# Nanobody edits against a Claviceps DUF7770 protein

The target is a DUF7770 domain-containing protein from Claviceps, possibly a single domain of it.

Target sequence: MDQNWEKSKFTRNDLYSQVDYIHVCARKNETNIGYNNSPPVNSWFVFLEISALHSVRLLMSQGGGSNDLRGRLEISTKDYAFTHNAIHQLSFRATGGPIVKDIVDMIKAKGLQKYNFTPDWEGCRFWVYMLICHLKREGFIESGSVGTAGLAIPYYYIYPSGRRVLRKAKEDTFRSPATSLLTNSE

Starting nanobody, numbered sequentially along the chain: QVQLVESGGGLVQAGGSLRLSCAASGFTLSVWRMEWYRQAPGKEREGVASMEPDGHGTRYADSVKGRFTISRDNAKNTVYLQMNSLKPEDTAVYYCNVNRQLPDGLLLNYWGQGTQVTVSA

Computed backbone of the complex, before any changes:
């Protein structure tokens, strides 16, 4: 079992479904409180919309244990395309006719499931941005998506108004050697 | 100012019918995707029915196909959910949703406050 994945709520037949839209969502933070006295952040998650009432959600979340910065990529089947838990949402057309399996295979090939959070637990904003970049490179998402996401992720969206304040993202580290340009460690 | 107000919920016996309404104000329905969602106690909110802009293309959750019909009246700026052959499993708070993708990628997404539907055995 690959420890980088959480698949318990994923319907495998969805692998063969065509993706029509890719939604990128900042989750409400109802307390407006940051982790360990850090400034607050929104968690971000991605929906691969198969139809208006059917999607696959991708969520990079903290793994087990307080000493473990290892991310775990959740893939789950949802009976909706849009969540009521978002404070900010972006929507992009899928291009090139991808099925869910094409995106999952891209994630595996690029090592995107092998992700470490920073010690500050700043959420998965960088992971989402890098996912969008790779989707664009493969021709799976409309070309304006990277720019739009890049303008959105450096902000914290305040509950309940959605008013935004600058919250610069720190880069987290992928465990793949191809994503670590400044170290010789494996 | 965008507002969505649901009405038409209530208590009904199994096999009965209800018609939910969602009155929209502050915008014109014709360019928005319109949807009904429901949430039963202890469960995640799920999609029930969807209608694309212009009234083209409707979709339904498998559990309600053939029993529920989404429709709209543009003159009244209102979307409807006709619910027939109701079952106790349909008991939930029903929510109206409208959404629209803007050219810059922002998704506008508005929810009503919900209306309770209770189906007795």
């Amino acid at each position: 079992m690959d420890q980088n994945w959480e698949k318990s709520k994923f319907t495998r037949n969805d692998l063969y479904s065509q993706v029509d839209y890719i939604h990128v969502c900042a989750r409400k933070n109802e307390t407006n409180i940051g982790y360990n006295n850090s400034p607050p952040v929104n968690s971000w998650f991605v929906f691969l919309e198969i139809s208006a009432l059917h999607s696959v959600r991708l969520l990079m979340s903290q793994g087990g244990g307080s000493n473990d910065l290892r991310g775990r990529l959740e893939i789950s089947t949802k009976d909706y395309a849009f969540t009521h838990n978002a404070i900010h949402q972006l929507s992009f057309r899928a291009t090139g006719g991808p099925i869910v399996k094409d995106i999952v295979d891209m994630i595996k090939a690029k090592g995107l499931q092998k992700y470490n959070f920073t010690p500050d637990w700043e959420g998965c904003r960088f992971w989402v941005y890098m996912l969008i970049c790779h989707l664009k490179r493969e021709g799976f998402i409309e070309s304006g998506s990277v720019g739009t996401a890049g303008l959105a992720i450096p902000y914290y969206y305040i509950y309940p108004s959605g008013r935004r304040v600058l919250r610069k993202a720190k880069e987290d580290t992928f465990r793949s050697p191809a994503t670590s340009l400044l170290t010789n460690s494996e | 100012q965008v507002q969505l107000v649901e009405s038409g919920g209530g208590l009904v016996q199994a096999g009965g019918s209800l018609r939910l309404s969602c009155a929209a104000s502050g915008f014109t329905l014709s360019v928005w995707r319109m949807e009904w969602y429901r949430q039963a106690p202890g469960k995640e909110r799920e999609g029930v029915a969807s209608m694309e802009p212009d009234g083209h293309g409707t979709r339904y959750a498998d559990s309600v196909k053939g029993r529920f019909t989404i429709s709209r009246d543009n003159a009244k700026n209102t979307v409807y959910l006709q619910m027939n052959s109701l079952k106790p499993e349909d008991t939930a708070v029903y929510y109206c949703n409208v959404n629209r993708q803007l050219p810059d990628g922002l998704l506008l997404n508005y929810w009503g406050q919900g209306t309770q539907v209770t189906v007795s055995a």

Every structure, gain, loss and tie described here is computed rather than measured.

1. The edits p.Gly47Tyr/p.Ala49Trp/p.Asp104Ser, applied to the starting binder as the first reference, yield a far looser predicted binder. In the reference, framework Gly47 and CDR3 Asp104 use their backbones to hydrogen-bond to target Asp79 and Thr148 respectively, and framework Ala49 grazes target Leu53. The candidate has no reliable pose. The two aromatic rings may crowd the framework, but the edits cannot be judged separately.

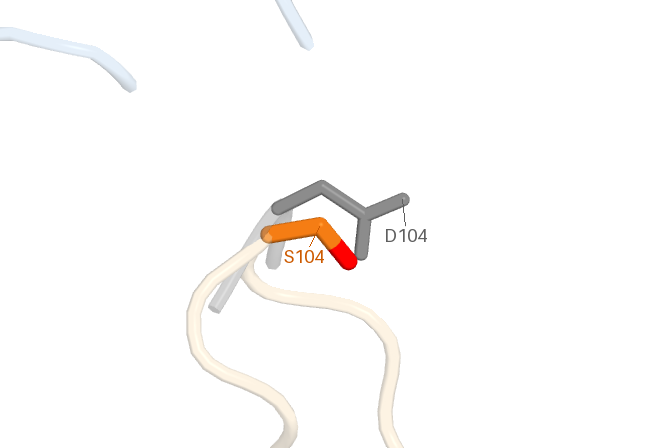
The site of p.Asp104Ser overlaid on the reference pose, with the old side chain gray, the new one orange and no target residue (blue in the close-ups) near enough to draw. Only one of the repeated predictions is pictured each time, with dashes for its possible hydrogen bonds; the text follows the consensus of the predictions, so the two can differ.

2. With p.Arg100His/p.Asp104Ser/p.Gly105His in CDR3, predicted affinity rises sharply. His105 keeps glycine's backbone hydrogen bond with target Ser91, adds another to that residue's backbone, and packs against target Phe92, Glu142 and Thr148. Ser104 gives up the bond to Thr148, and position 100 makes no steady contact before or after. The added ring is a plausible source of the gain, though it is not tested alone. All three edits enter the reference.

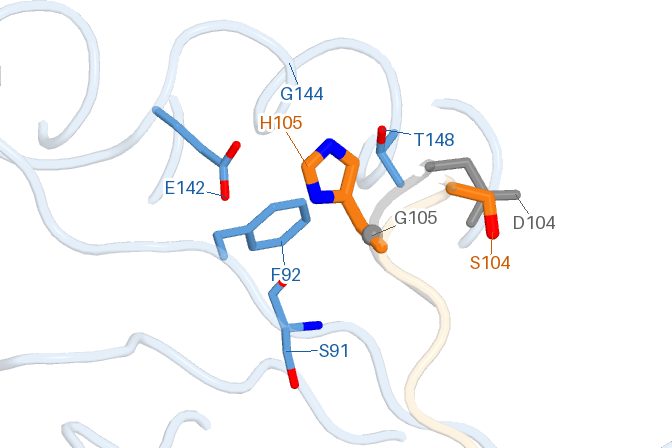
The edits p.Gly105His/p.Asp104Ser beside target Ser91, Phe92, Glu142 and Thr148.

3. After p.Gln101Arg in CDR3, modelled affinity is higher. Glutamine packs on target Ser91 and hydrogen-bonds to its backbone. Arginine trades that bond for packing on target Tyr21 and a salt bridge with target Glu142, which apparently outweigh the nearby positive charge of target Arg93. Binder His105 loses its extra bond, while binder Leu107 regains contact with Ser91. This candidate becomes the reference.

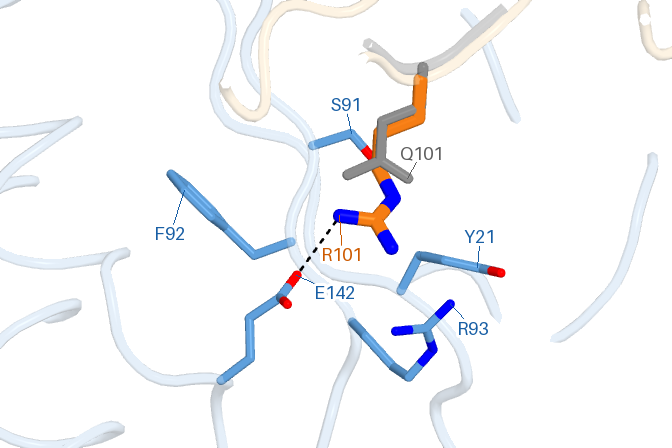
The edit p.Gln101Arg among target Tyr21, Ser91, Arg93 and Glu142.

4. The edit p.Arg101Ser leaves the nanobody a weaker predicted binder. Serine only brushes target Ser91, losing the Tyr21 packing and the Glu142 salt bridge, so length and positive charge both seem useful here. The reference keeps arginine.

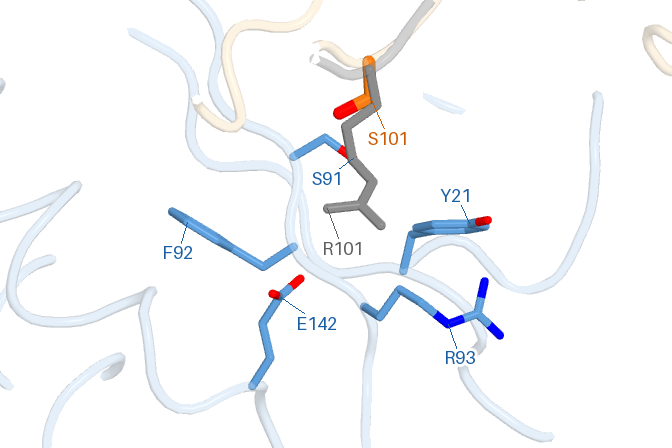
The edit p.Arg101Ser with target Tyr21, Ser91, Arg93 and Glu142.

5. Applied at the base of CDR3, p.Asn97Asp yields a much looser binder in the prediction. Asn97 has no steady target contact, yet the candidate cannot be placed with confidence. The contacts do not explain this loss, and the edit is dropped.

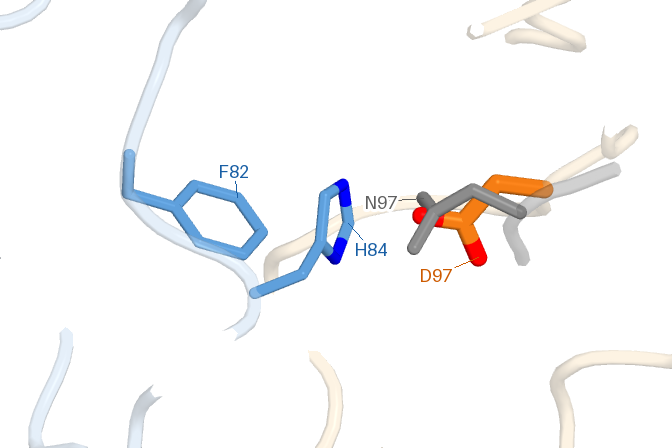
The edit p.Asn97Asp near target Phe82 and His84.

6. With p.Asn99Lys in CDR3, computed affinity falls. Lysine packs on target Phe82 as asparagine does, but binder Arg33 and Glu35 lose contact with that ring, and binder Arg59 leaves target Ala52. The longer, charged side chain may disturb its neighbours. Asn99 stays.

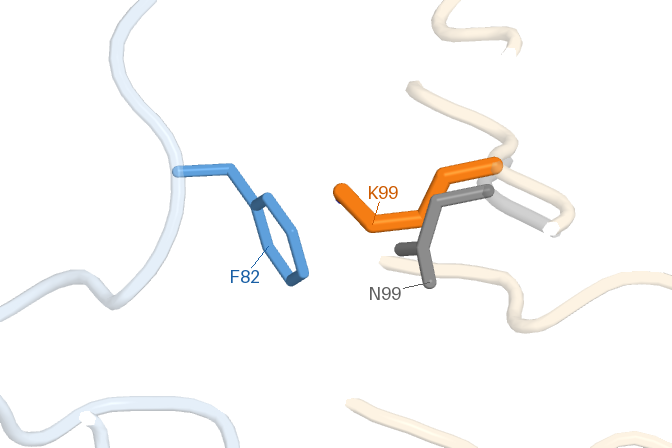
The edit p.Asn99Lys against target Phe82.

7. After p.Ser104Gly/p.Leu107Pro/p.Asn109Asp in CDR3, expected affinity is far lower. In the reference, Ser104 grazes target Thr148, Leu107 packs on target Phe82, Gln89 and Ser91, and both the Leu107 backbone and Asn109 hydrogen-bond to Gln89. No dependable pose remains. Proline lacks a backbone NH and could break the pairing with the target strand, though the other edits may contribute. None is kept.

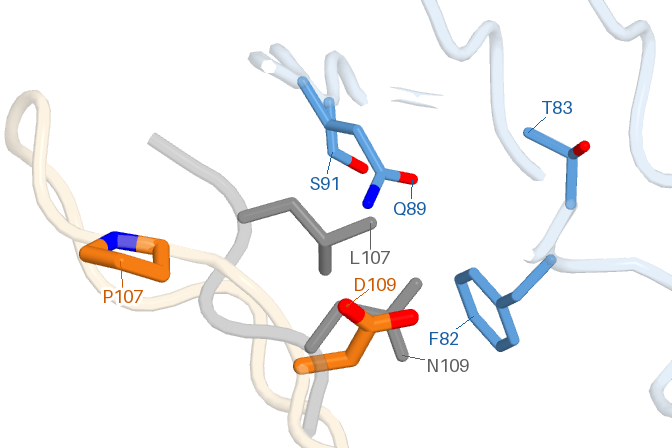
The edits p.Leu107Pro/p.Asn109Asp overlaid on the reference pose near target Phe82, Gln89 and Ser91.

8. The edit p.Asn97Glu leaves the nanobody about as good a binder in the model. Unlike asparagine, glutamate reaches target His84, packing and hydrogen-bonding there. Binder Arg45 gains contacts with target Tyr80 and Phe82, while binder Arg33 and Glu35 leave Phe82, so gains and losses may cancel. Negative charge alone therefore seems not to explain the aspartate result. The reference is unchanged.

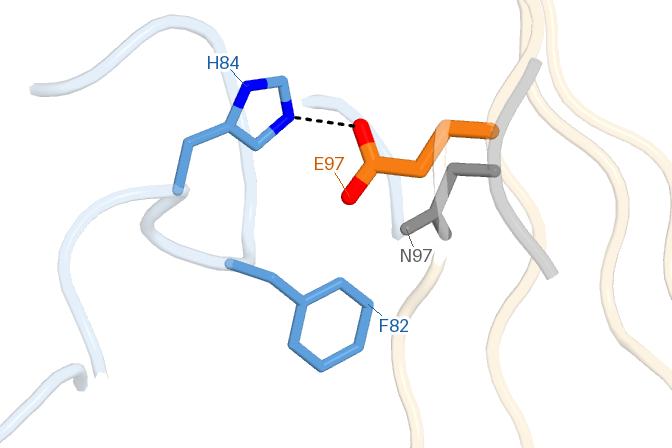
The edit p.Asn97Glu near target Phe82 and His84.

9. Applied to CDR2, p.Ser50Asn yields a binder predicted to be roughly equivalent to the reference. Asparagine keeps serine's packing on target Leu53 and adds target Ala52, while binder Arg59 loses target Ser51. The exchange appears even, and Ser50 is retained.

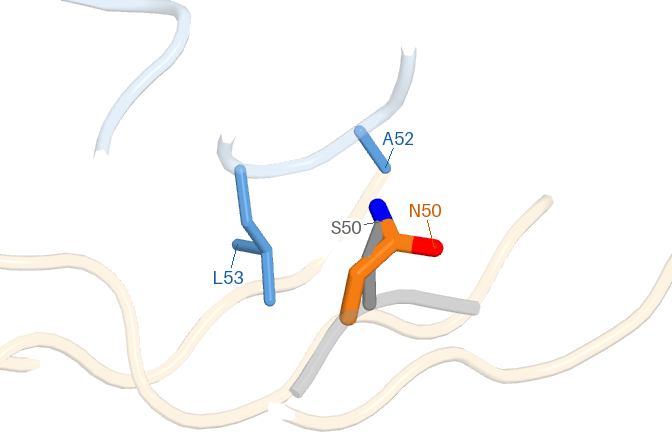
The edit p.Ser50Asn beside target Ala52 and Leu53.

10. With p.Glu46Ser/p.Ser104Gly/p.Leu107Ile, predicted affinity falls. Framework Ser46 replaces a like-charge approach to target Asp79 with packing, and position 104 still only skims target Thr148. Ile107 keeps contact with target Phe82 and Gln89 but loses Ser91 and the backbone bond to Gln89. Branching close to the backbone may spoil this pairing, although the edit is not isolated. The set is discarded.

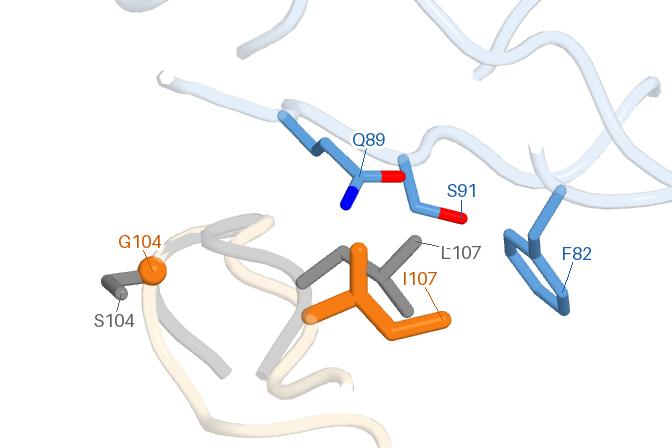
The edits p.Leu107Ile/p.Ser104Gly with target Phe82, Gln89 and Ser91.

11. After p.Ser50Ile, modelled affinity is lower. Isoleucine adds target Ala52 to the Leu53 contact and costs binder Arg59 its contact with target Ser51, just as asparagine does. Here binder Arg33 also loses target Phe82. A compact polar residue may fit better than a branched hydrophobic one, and serine stays.

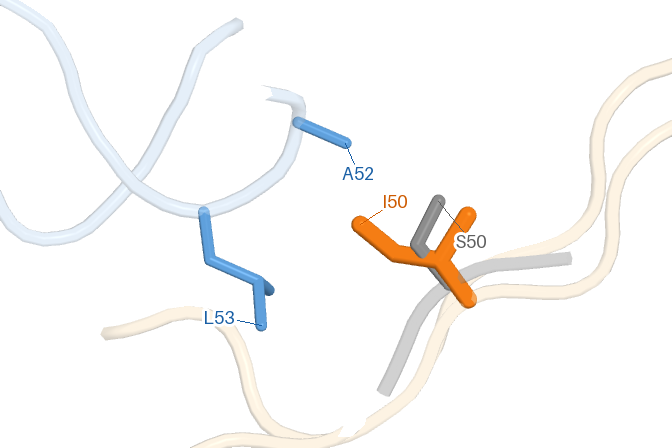
The edit p.Ser50Ile beside target Ala52 and Leu53.

12. The edit p.Asn109Tyr leaves the nanobody a much weaker predicted binder. Asparagine's hydrogen bond and packing with target Gln89 give way to a bond with the backbone of target Ala86. Binder Tyr37 shifts from target Tyr80 to His84, and binder Arg33 and Glu35 leave target Phe82, suggesting that the large ring unsettles the wider interface. Asn109 remains.

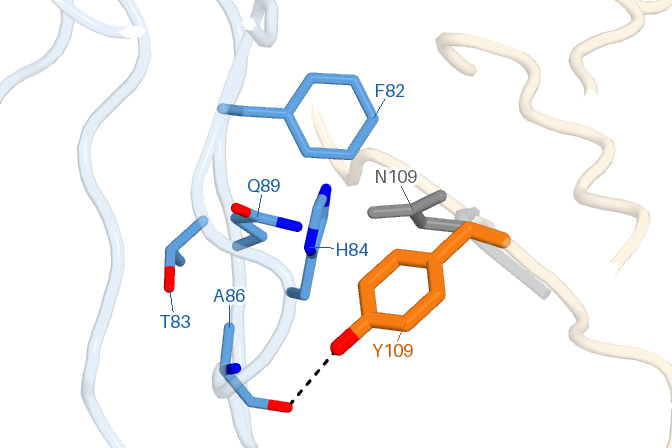
The edit p.Asn109Tyr among target Phe82, His84, Ala86 and Gln89.

13. Applied to CDR3, p.His105Ile yields a far looser computed binder. Histidine pairs its backbone with target Ser91 and packs on target Phe92, Glu142 and Thr148, whereas isoleucine gives no credible pose. This partly polar site seems to suit a flat, polar ring better than aliphatic bulk. The reference keeps His105.

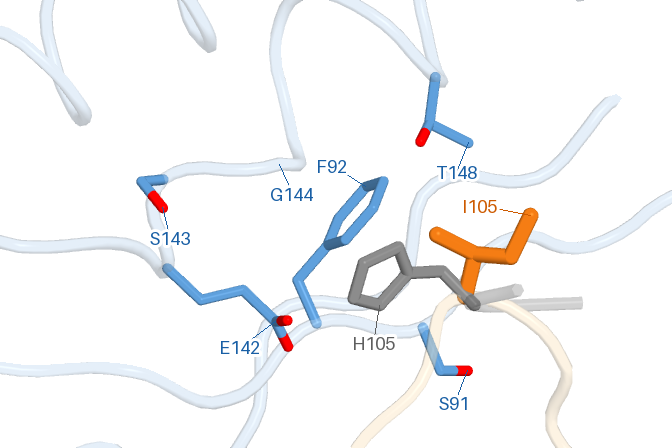
The edit p.His105Ile among target Ser91, Phe92, Glu142 and Thr148.

14. With p.Arg101Gln/p.Leu106Lys/p.Leu107Ser in CDR3, expected affinity falls steeply. The edits remove the arginine that bridges to target Glu142, a leucine that lightly touches target His88, Gln89 and Leu90, and the leucine packed on target Phe82. The pose becomes uncertain. Gln101 is tolerated in earlier designs, so losing the leucines probably contributes. The reference stands.

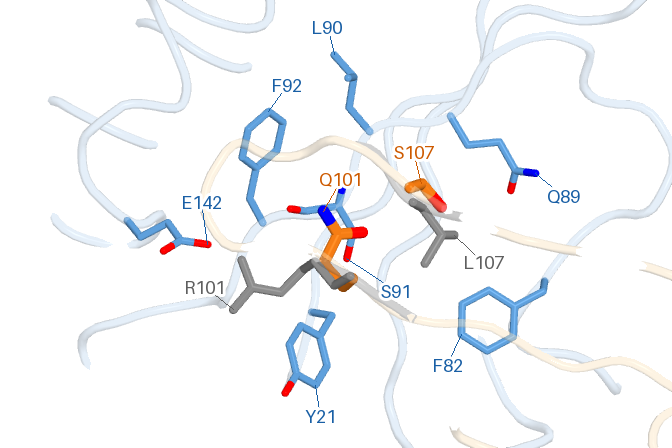
The edits p.Arg101Gln/p.Leu107Ser overlaid on the reference pose near target Tyr21, Phe82, Gln89, Ser91 and Glu142.

15. After p.Gly47Leu/p.Asn99Pro/p.Leu106Phe, predicted affinity is much lower. In the reference, Gly47 pairs with the backbone of target Asp79, Asn99 packs on target Phe82, and Leu106 skims the target strand around Gln89. No trustworthy pose emerges. As in candidate 1, a large residue at 47 may obstruct the backbone's approach, but proline could equally distort CDR3. None of the edits is carried forward.

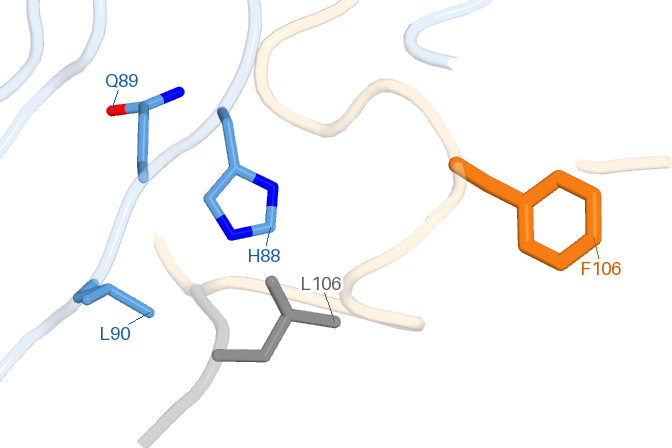
The edit p.Leu106Phe overlaid on the reference pose beside target His88, Gln89 and Leu90.

16. The edits p.Arg101Ser/p.Leu106Ser/p.Leu107Thr leave the nanobody a far weaker binder in the model. Ser101 touches target Tyr21 but has no salt bridge, Ser106 makes no steady contact, and Thr107 merely grazes target Gln89 and Ser91. The backbone bonds from binder positions 105 and 107 both disappear. The loss exceeds that from p.Arg101Ser alone, suggesting that one or both leucines hold the loop against the strand. The reference is retained.

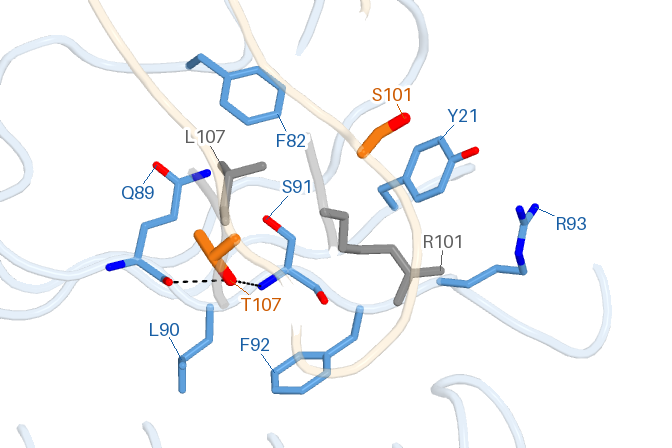
The edits p.Leu107Thr/p.Arg101Ser with target Tyr21, Phe82, Gln89 and Ser91.

The best design is candidate 3, carrying p.Arg100His/p.Gln101Arg/p.Asp104Ser/p.Gly105His. Its interface is modelled with confidence, and it is predicted to bind far better than the starting nanobody.

Final sequence: QVQLVESGGGLVQAGGSLRLSCAASGFTLSVWRMEWYRQAPGKEREGVASMEPDGHGTRYADSVKGRFTISRDNAKNTVYLQMNSLKPEDTAVYYCNVNHRLPSHLLLNYWGQGTQVTVSA

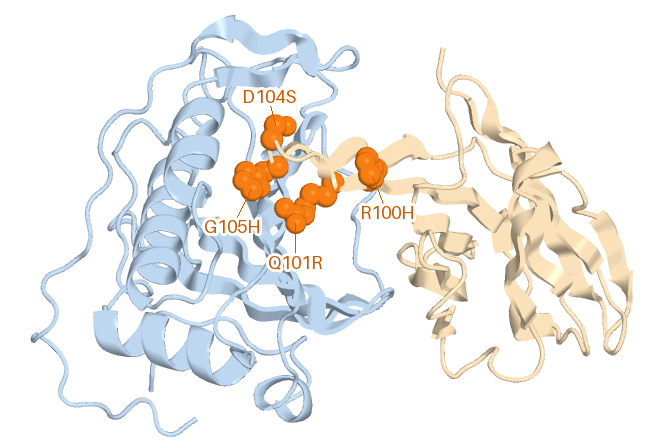
The final complex, with the target pale blue, the binder pale orange and the side chains that differ from the start as orange spheres.

The predictions favor a CDR3 that pairs with the target strand at Gln89 and Ser91, through the backbones of binder positions 107 and 105. The preferred side chains are a polar ring at 105 against target Phe92, Glu142 and Thr148, a long cation at 101 reaching target Glu142 and Tyr21, leucine at 107 on target Phe82, and a small amide at 109 for target Gln89. Binder Arg33, Glu35 and Asn99 also surround Phe82, and Arg33 forms a salt bridge with target Glu49. In the framework, Tyr37, Glu44 and Gly47 hold target Lys78 to Tyr80, while Arg45 and Trp111 pack on target His84. Position 50 accepts serine or asparagine, and position 97 asparagine or glutamate.

The predictions disfavor isoleucine at binder positions 50 and 105, aspartate at 97, lysine at 99, serine at 101 and tyrosine at 109. Enlarging Gly47, replacing either CDR3 leucine and introducing proline into that loop also look unfavorable, though these are tested only in combination with other edits.